# Editing a nanobody against a CheW-like domain-containing protein

The target was a CheW-like domain-containing protein from Cyanophyceae, or possibly one domain of it: MQVKSLTAYKFHSSQIVYLEYENARLYGEVIEFVESRQVCWVRPLILAVPAIGSDLLPLISLENLTLYDLRQGADLLLPACLFQEAIDSEVIPLLVELNNPETQLVSKADTHQQLRHFINQVWEAYKSEFQAS

The starting nanobody, numbered sequentially along its chain, was: QVQLQESGGGLVQAGGSLRLSCAASGSTSNILLMGWYRQAPGKEREFVATILETGSTKYADSVKGRFTISRDNAKNTVYLQMNSLKPEDTAVYYCAVALRPLIMESGYYDYWGQGTQVTVSS

The predicted pose of the binder on its target:
């Protein structure tokens, strides 16, 4: 994960963003960007995890992704440098799949566990990059 | 580091109101997020409300519309106005602060108060 610590970020409320780590992507909506602290309050939507650790997530078919529905879970307050703008063509198909009545949804408990795991991995990588510089 | 002192708890009849306060002292200049959690006997600690230094808030669904969180950044104090209280609101209420980014509602706050008892009689 590449951190752009020297660049001042700017995000807008309602903007869709993503955080990527090891080909998994967390998509969310910006609730508030705190420019002075360079942190974003993000309301998560989806965590998409590839079944096979591929480097090219957008090229992976929906059948090879595990989708975690984060829309009823906790919000995130994270450094802005961890996020990038998302494009609609990446997000809409995932939302459609989550709303598919034939899709077996992961339990709330498993979803919370996976979110914590993903964020812990990102945080450890972020801290290592800070210490390495 | 940061020390937290809650006040304002007590006994109140159902339908009544209480206002909790939590004053932060010590190294307070970097407090980013302040919040309230509660724990009823035999239950896990649960999120109640949180407020960012900018004034933006989030509430648990069970208290939305009845409780209001606010903060005074100059005094490093957070408040919880609790209206239309129900017996189900009976708990020890804990103040918490975060200086660093976190998953909200997860309980990863950096400092916690010792709690104040709120008892709502029917």
């Amino acid at each position: 994960m590449q951190v752009k610590s020297l660049t001042a970020y700017k995000f807008h409320s309602s903007q869709i963003v993503y955080l990527e780590y090891e080909n998994a992507r967390l998509y969310g909506e910006v609730i508030e960007f705190v420019e002075s602290r360079q942190v974003c309050w993000v309301r998560p939507l989806i965590l998409a995890v590839p079944a096979i650790g591929s480097d090219l997530l957008p090229l992976i078919s929906l059948e090879n992704l595990t989708l975690y529905d984060l829309r009823q879970g906790a919000d995130l307050l994270l450094p802005a440098c961890l996020f990038q703008e998302a494009i609609d063509s990446e997000v809409i198909p995932l939302l459609v799949e989550l709303n598919n009545p034939e899709t077996q949804l992961v339990s709330k408990a498993d979803t919370h566990q996976q979110l914590r795991h993903f964020i812990n991995q990102v945080w450890e990588a972020y801290k290592s990059e800070f210490q390495a510089s | 580091q940061v020390q937290l002192q809650e006040s304002g708890g007590g006994l109140v009849q159902a339908g009544g109101s209480l206002r909790l306060s939590c004053a932060a002292s010590g190294s307070t200049s970097n407090i980013l997020l302040m919040g309230w959690y509660r724990q009823a006997p035999g239950k896990e600690r649960e999120f109640v409300a949180t407020i960012l230094e900018t004034g933006s808030t989030k509430y648990a669904d069970s208290v939305k519309g009845r409780f209001t969180i606010s903060r005074d950044n100059a005094k490093n104090t957070v408040y919880l106005q609790m209206n239309s209280l129900k017996p189900e609101d009976t708990a020890v209420y804990y103040c918490a602060v975060a200086l660093r980014p976190l998953i909200m509602e997860s309980g990863y706050y950096d400092y916690w108060g010792q709690g104040t008892q709120v008892t709502v009689s029917s």

All structures and changes in binding described here were predicted, not measured.

## 1. Glu53Arg

The Glu53Arg variant, built from the starting nanobody, was predicted to be a much weaker binder. In CDR2, Glu53 had rested against target Arg37 and formed a salt bridge with it. The variant could not be placed reliably on the target, plausibly because attraction had become repulsion. The starting sequence remained the working design.

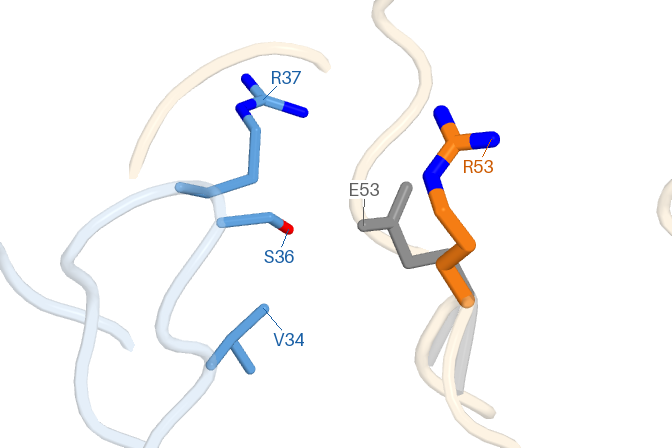
Glu53Arg near target Val34, Ser36 and Arg37, with the old side chain gray, the new one orange and target residues blue. Only one of the repeated predictions is pictured each time, with dashes for its possible hydrogen bonds; the description keeps to bonds found in a majority of the models.

## 2. Arg100Asn

With Arg100Asn, predicted affinity improved. Neither side chain at this CDR3 position held a steady target contact, so the benefit was probably indirect. Elsewhere, binder Asn30 gained a backbone hydrogen bond to target Arg37, and binder Tyr108 gained packing and a hydrogen bond with target Arg116. This variant became the working design.

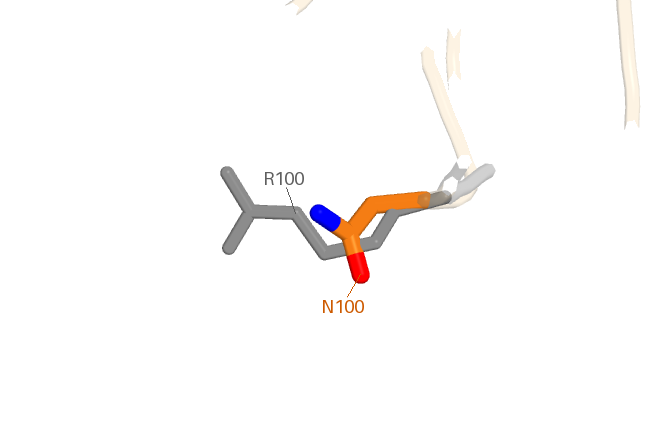
Arg100Asn, with no target residue near enough to draw.

## 3. Asn30Asp/Thr54Ile/Ser56Glu

The Asn30Asp/Thr54Ile/Ser56Glu edits hurt predicted binding badly and were dropped. Binder position 30 kept its backbone hydrogen bond, but the hydroxyl-bearing Thr54 and Ser56 had both hydrogen-bonded to target Glu32, and their replacements only packed against it. Binder Glu56 also brought a like charge close. Poorer pairing with that carboxylate was a likely cause, though no edit was isolated.

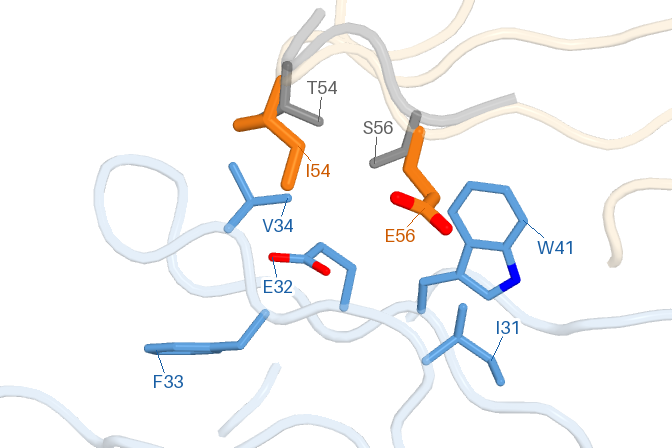
Ser56Glu and Thr54Ile near target Ile31, Glu32, Val34 and Trp41.

## 4. Leu52Tyr

For the binder carrying Leu52Tyr, modelled association was strongly disfavored relative to the working design. Leu52, in CDR2, had nestled against target Val34 and Leu77, whereas tyrosine gave no dependable binding arrangement. Its larger, polar-tipped ring may not have fitted this hydrophobic patch.

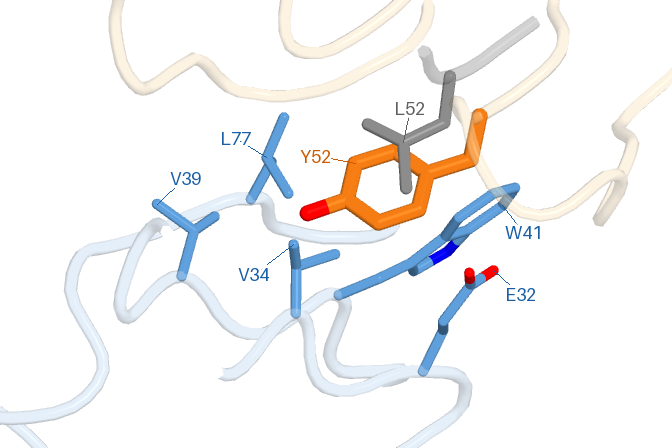
Leu52Tyr among target Val34, Val39, Trp41 and Leu77.

## 5. Leu102Pro

The Leu102Pro variant was computed to bind far more weakly than the working design. Leu102, in CDR3, had shared a main-chain hydrogen bond with target Leu77. Proline lacks an amide hydrogen and restricts the backbone, either of which could explain why no convincing complex emerged.

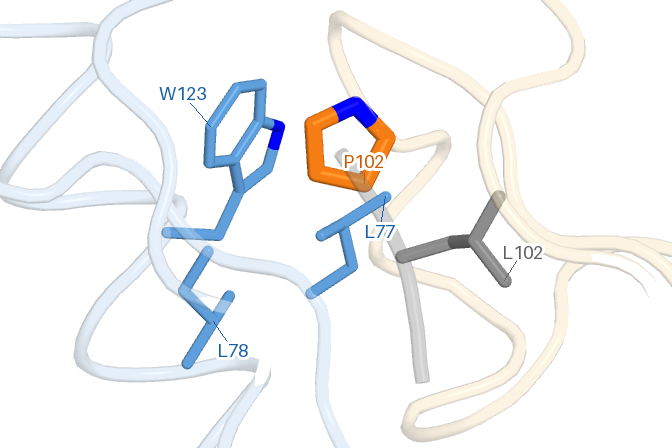
Leu102Pro beside target Leu77, Leu78 and Trp123.

## 6. Ser56Gly/Ile103Met/Ser106Glu

With Ser56Gly/Ile103Met/Ser106Glu, predicted affinity improved greatly. In CDR3, the flexible Met103 kept isoleucine's contacts with target Leu76, Arg116 and Ile119 and also reached Leu115. Binder Gly56 gave up the hydrogen bond to target Glu32, and binder Glu106 found no lasting partner.

Target Arg37 gained a backbone hydrogen bond with binder Leu99, and its bond with binder Asn30 moved from backbone to side chain. Binder Leu32 and Leu52 left target Leu77, with Leu52 settling against target Trp41. No single edit could be credited, and all three entered the working design.

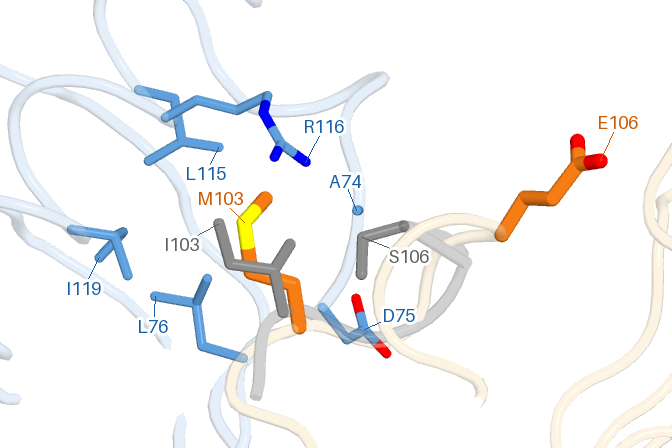
Ile103Met and Ser106Glu with target Leu76, Leu115, Arg116 and Ile119.

## 7. Leu32Tyr/Leu52Val/Glu53Gln

The Leu32Tyr/Leu52Val/Glu53Gln edits hurt modelled binding and were not kept. Tyr32, in CDR1, added packing against target Val34 and Leu77, and binder Val52 still met target Trp41. Neutral Gln53 in the binder hydrogen-bonded to target Arg37 but could not keep the salt bridge. That loss was a reasonable suspect given variant 1, although the other edits may have contributed.

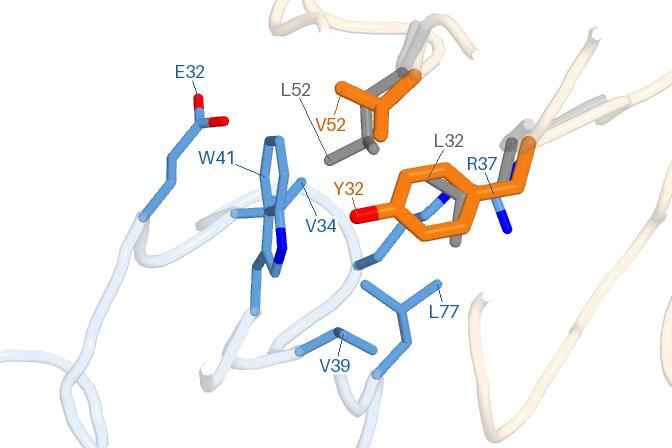
Leu32Tyr and Leu52Val near target Val34, Arg37, Trp41 and Leu77.

## 8. Tyr108Asp

With Tyr108Asp, predicted association was on par with the working design, which stayed unchanged. By now Tyr108, in CDR3, only grazed target Asn120. Aspartate formed a salt bridge with target Arg116, but the cost of stripping water from the charges may have offset it.

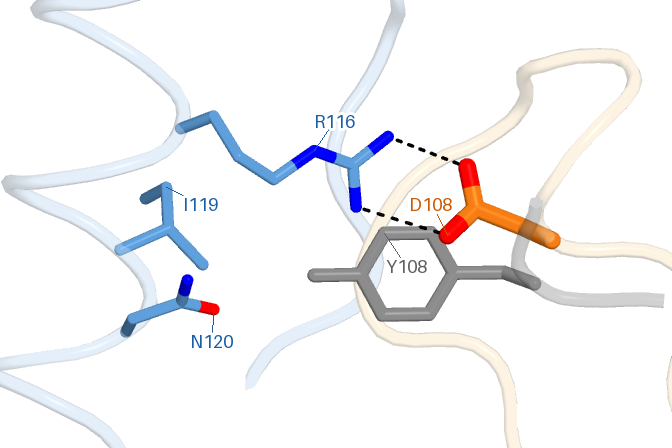
Tyr108Asp near target Arg116, Ile119 and Asn120.

## 9. Pro101Arg

The Pro101Arg variant was predicted to be a much weaker binder. Pro101, in CDR3, had only brushed target Leu77, while arginine reached target Val39, Leu78, Pro79 and Trp123. However, binder Glu53 lost a hydrogen bond to target Ser36, and binder Leu99 and Asn100 lost those they had been making to target Arg37. Proline may have held the loop in a shape that supported these bonds.

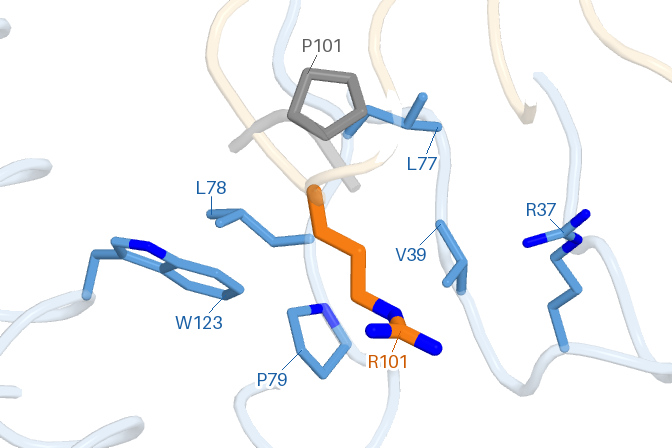
Pro101Arg near target Val39, Leu78, Pro79 and Trp123, with the old binder laid onto the new pose.

## 10. Leu33Gly

With Leu33Gly, computed affinity worsened sharply. Leu33, in CDR1, had leaned on target Leu77, and glycine left no side chain to do so. Binder Asn30, Leu99 and Asn100 also lost their hydrogen bonds to target Arg37, suggesting that the leucine helped brace both loops.

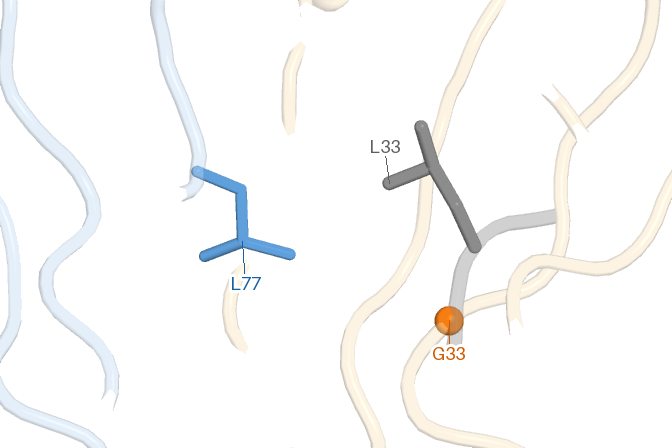
Leu33Gly beside target Leu77.

## 11. Thr54Phe

The Thr54Phe edit hurt predicted binding. Threonine's hydrogen bond from CDR2 to target Glu32 disappeared, and the ring merely skimmed target Ser36. Neighboring binder Glu53 also lost its bond to that serine and its packing against target Arg37, so the bulk apparently disturbed more than it offered.

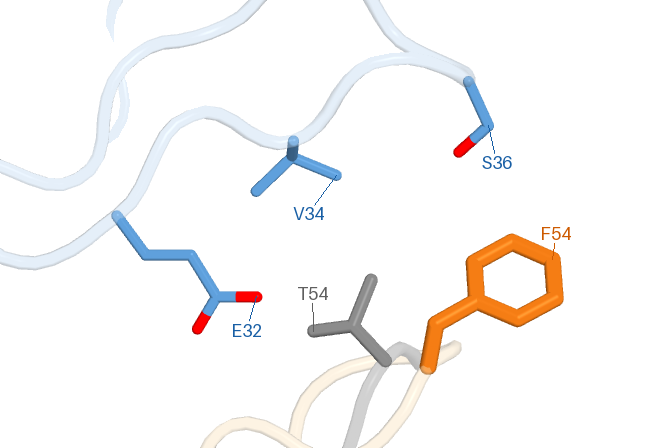
Thr54Phe near target Glu32, Val34 and Ser36.

## 12. Thr54Lys

For the binder carrying Thr54Lys, modelled association was strongly disfavored. Lysine lay against target Glu32 and Val34, but despite its complementary charge, no salt bridge replaced threonine's hydrogen bond. As with isoleucine and phenylalanine, the result suggested a preference for a short, well-placed hydroxyl.

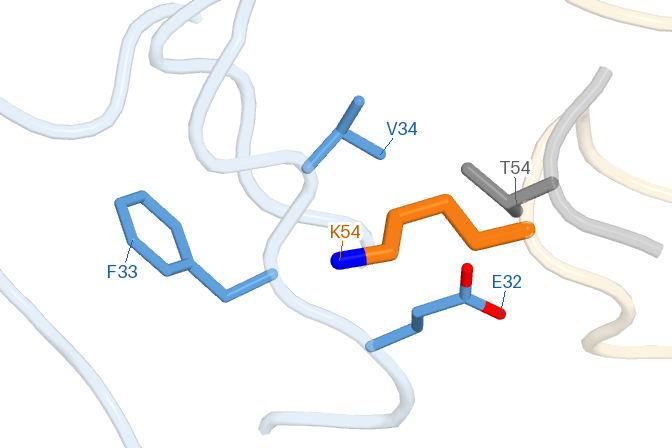
Thr54Lys near target Glu32, Phe33 and Val34.

## 13. Leu52Asp/Lys58Asp/Pro101Met

The Leu52Asp/Lys58Asp/Pro101Met variant was expected to bind far more weakly, and its position on the target was uncertain. Binder Leu52 and Lys58 had both covered target Trp41, with the lysine also salt-bridged to target Asp75. Aspartates would plausibly suit neither the aromatic ring nor the acid, but their effects could not be separated from the loss of proline.

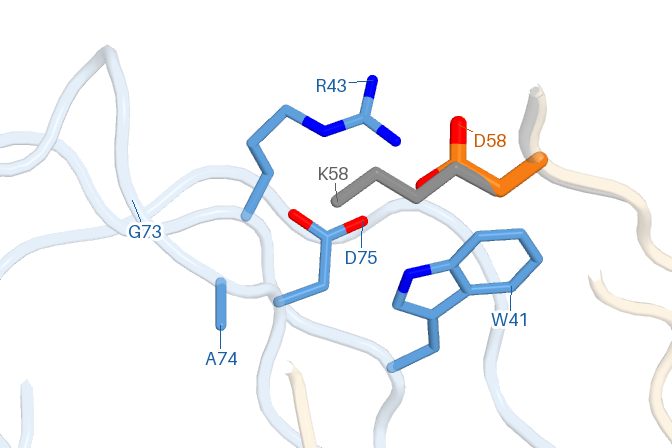
Lys58Asp near target Trp41, Arg43 and Asp75, with the variant laid onto the earlier design's pose.

## 14. Gly56Leu

With Gly56Leu, predicted affinity worsened. In CDR2, leucine packed against target Glu32 and Trp41, which glycine had scarcely reached, but binder Lys58 lost its packing with target Asp75. Together with the glutamate in variant 3, this hinted that larger side chains crowded the site.

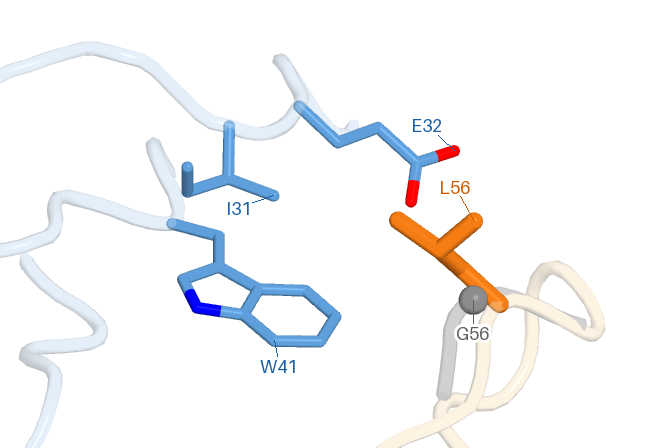
Gly56Leu near target Ile31, Glu32 and Trp41.

## 15. Asn30Ser/Leu33Ala/Asn100Arg

The Asn30Ser/Leu33Ala/Asn100Arg edits hurt computed binding severely. Both binder asparagines had hydrogen-bonded to target Arg37, and neither replacement did, while binder Ala33 hardly reached target Leu77. The result agreed with variants 2 and 10, though each edit's share was unknown.

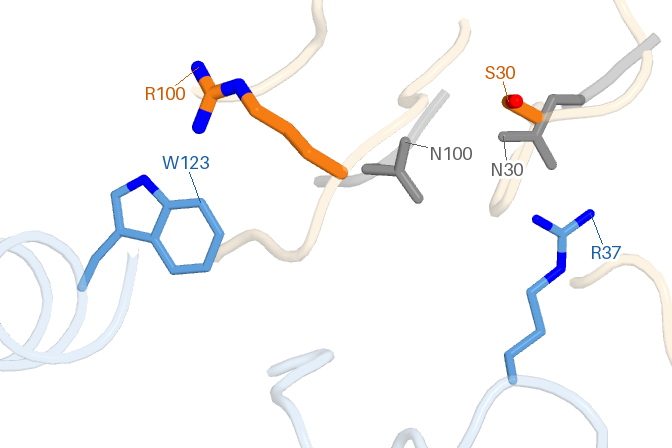
Asn100Arg and Asn30Ser with target Arg37 and Trp123.

## 16. Tyr108Ser

For the binder carrying Tyr108Ser, predicted association roughly matched the working design, so tyrosine stayed. Serine made no persistent contact, but with only a glancing touch on target Asn120 beforehand, there was apparently little to lose.

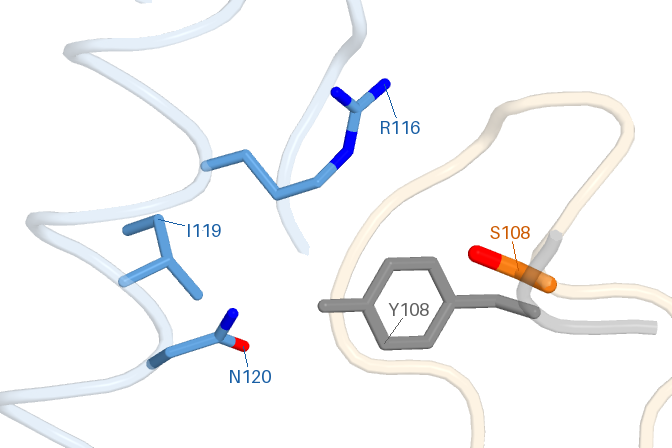
Tyr108Ser with target Arg116, Ile119 and Asn120.

## 17. Pro101Met

The Pro101Met variant was predicted to be a weaker binder than the working design. Methionine packed against target Leu77, yet the hydrogen bonds from binder Glu53 to target Ser36 and from binder Asn100 to target Arg37 disappeared. Arginine had cost the same bonds, again pointing to a shaping role for proline.

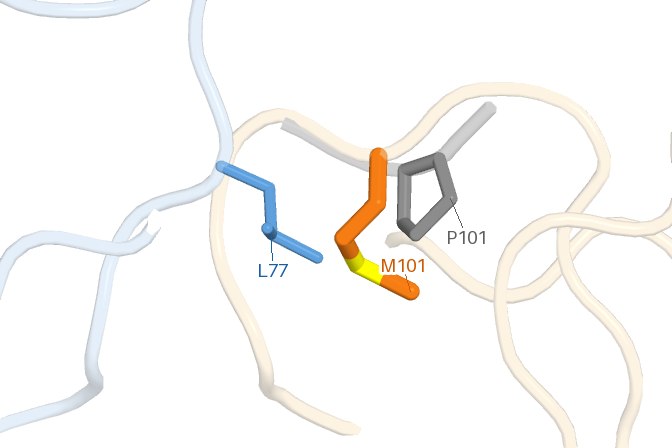
Pro101Met beside target Leu77.

## The best design and what the target wants

The best design was variant 6, carrying Ser56Gly/Arg100Asn/Ile103Met/Ser106Glu. Its interface was modelled with confidence, and it was predicted to bind far better than the start.

Final sequence: QVQLQESGGGLVQAGGSLRLSCAASGSTSNILLMGWYRQAPGKEREFVATILETGGTKYADSVKGRFTISRDNAKNTVYLQMNSLKPEDTAVYYCAVALNPLMMEEGYYDYWGQGTQVTVSS

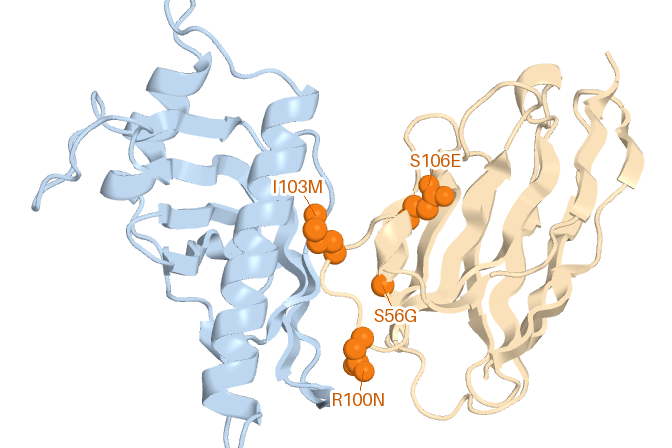
The whole final complex, with the target pale blue, the binder pale orange and side chains that differ from the start as orange spheres.

The predictions favored surrounding target Arg37 with polar partners: an acid at binder position 53, asparagines at 30 and 100, and the backbone of 99. They also favored binder Thr54's hydroxyl at target Glu32, and the best design kept binder Lys58 paired with target Asp75.

The favored packing came from aliphatic binder side chains: Leu33, Leu52 and Met104 around target Trp41 and Leu77, and Leu102 and Met103 against the target helix bearing Ile119. Binder positions 102 and 104 added main-chain bonds to target Leu77 and Asp75, and binder Glu105 paired with target Arg116, although 104 and 105 were never varied.

Within the binder, the predictions favored proline at 101 and a small residue at 56, while 108 tolerated both replacements. They argued against reversing the charge at 53, a bulky ring at 52, trimming 33, proline at 102, and extra packing bought at the cost of the hydrogen bonds around target Arg37.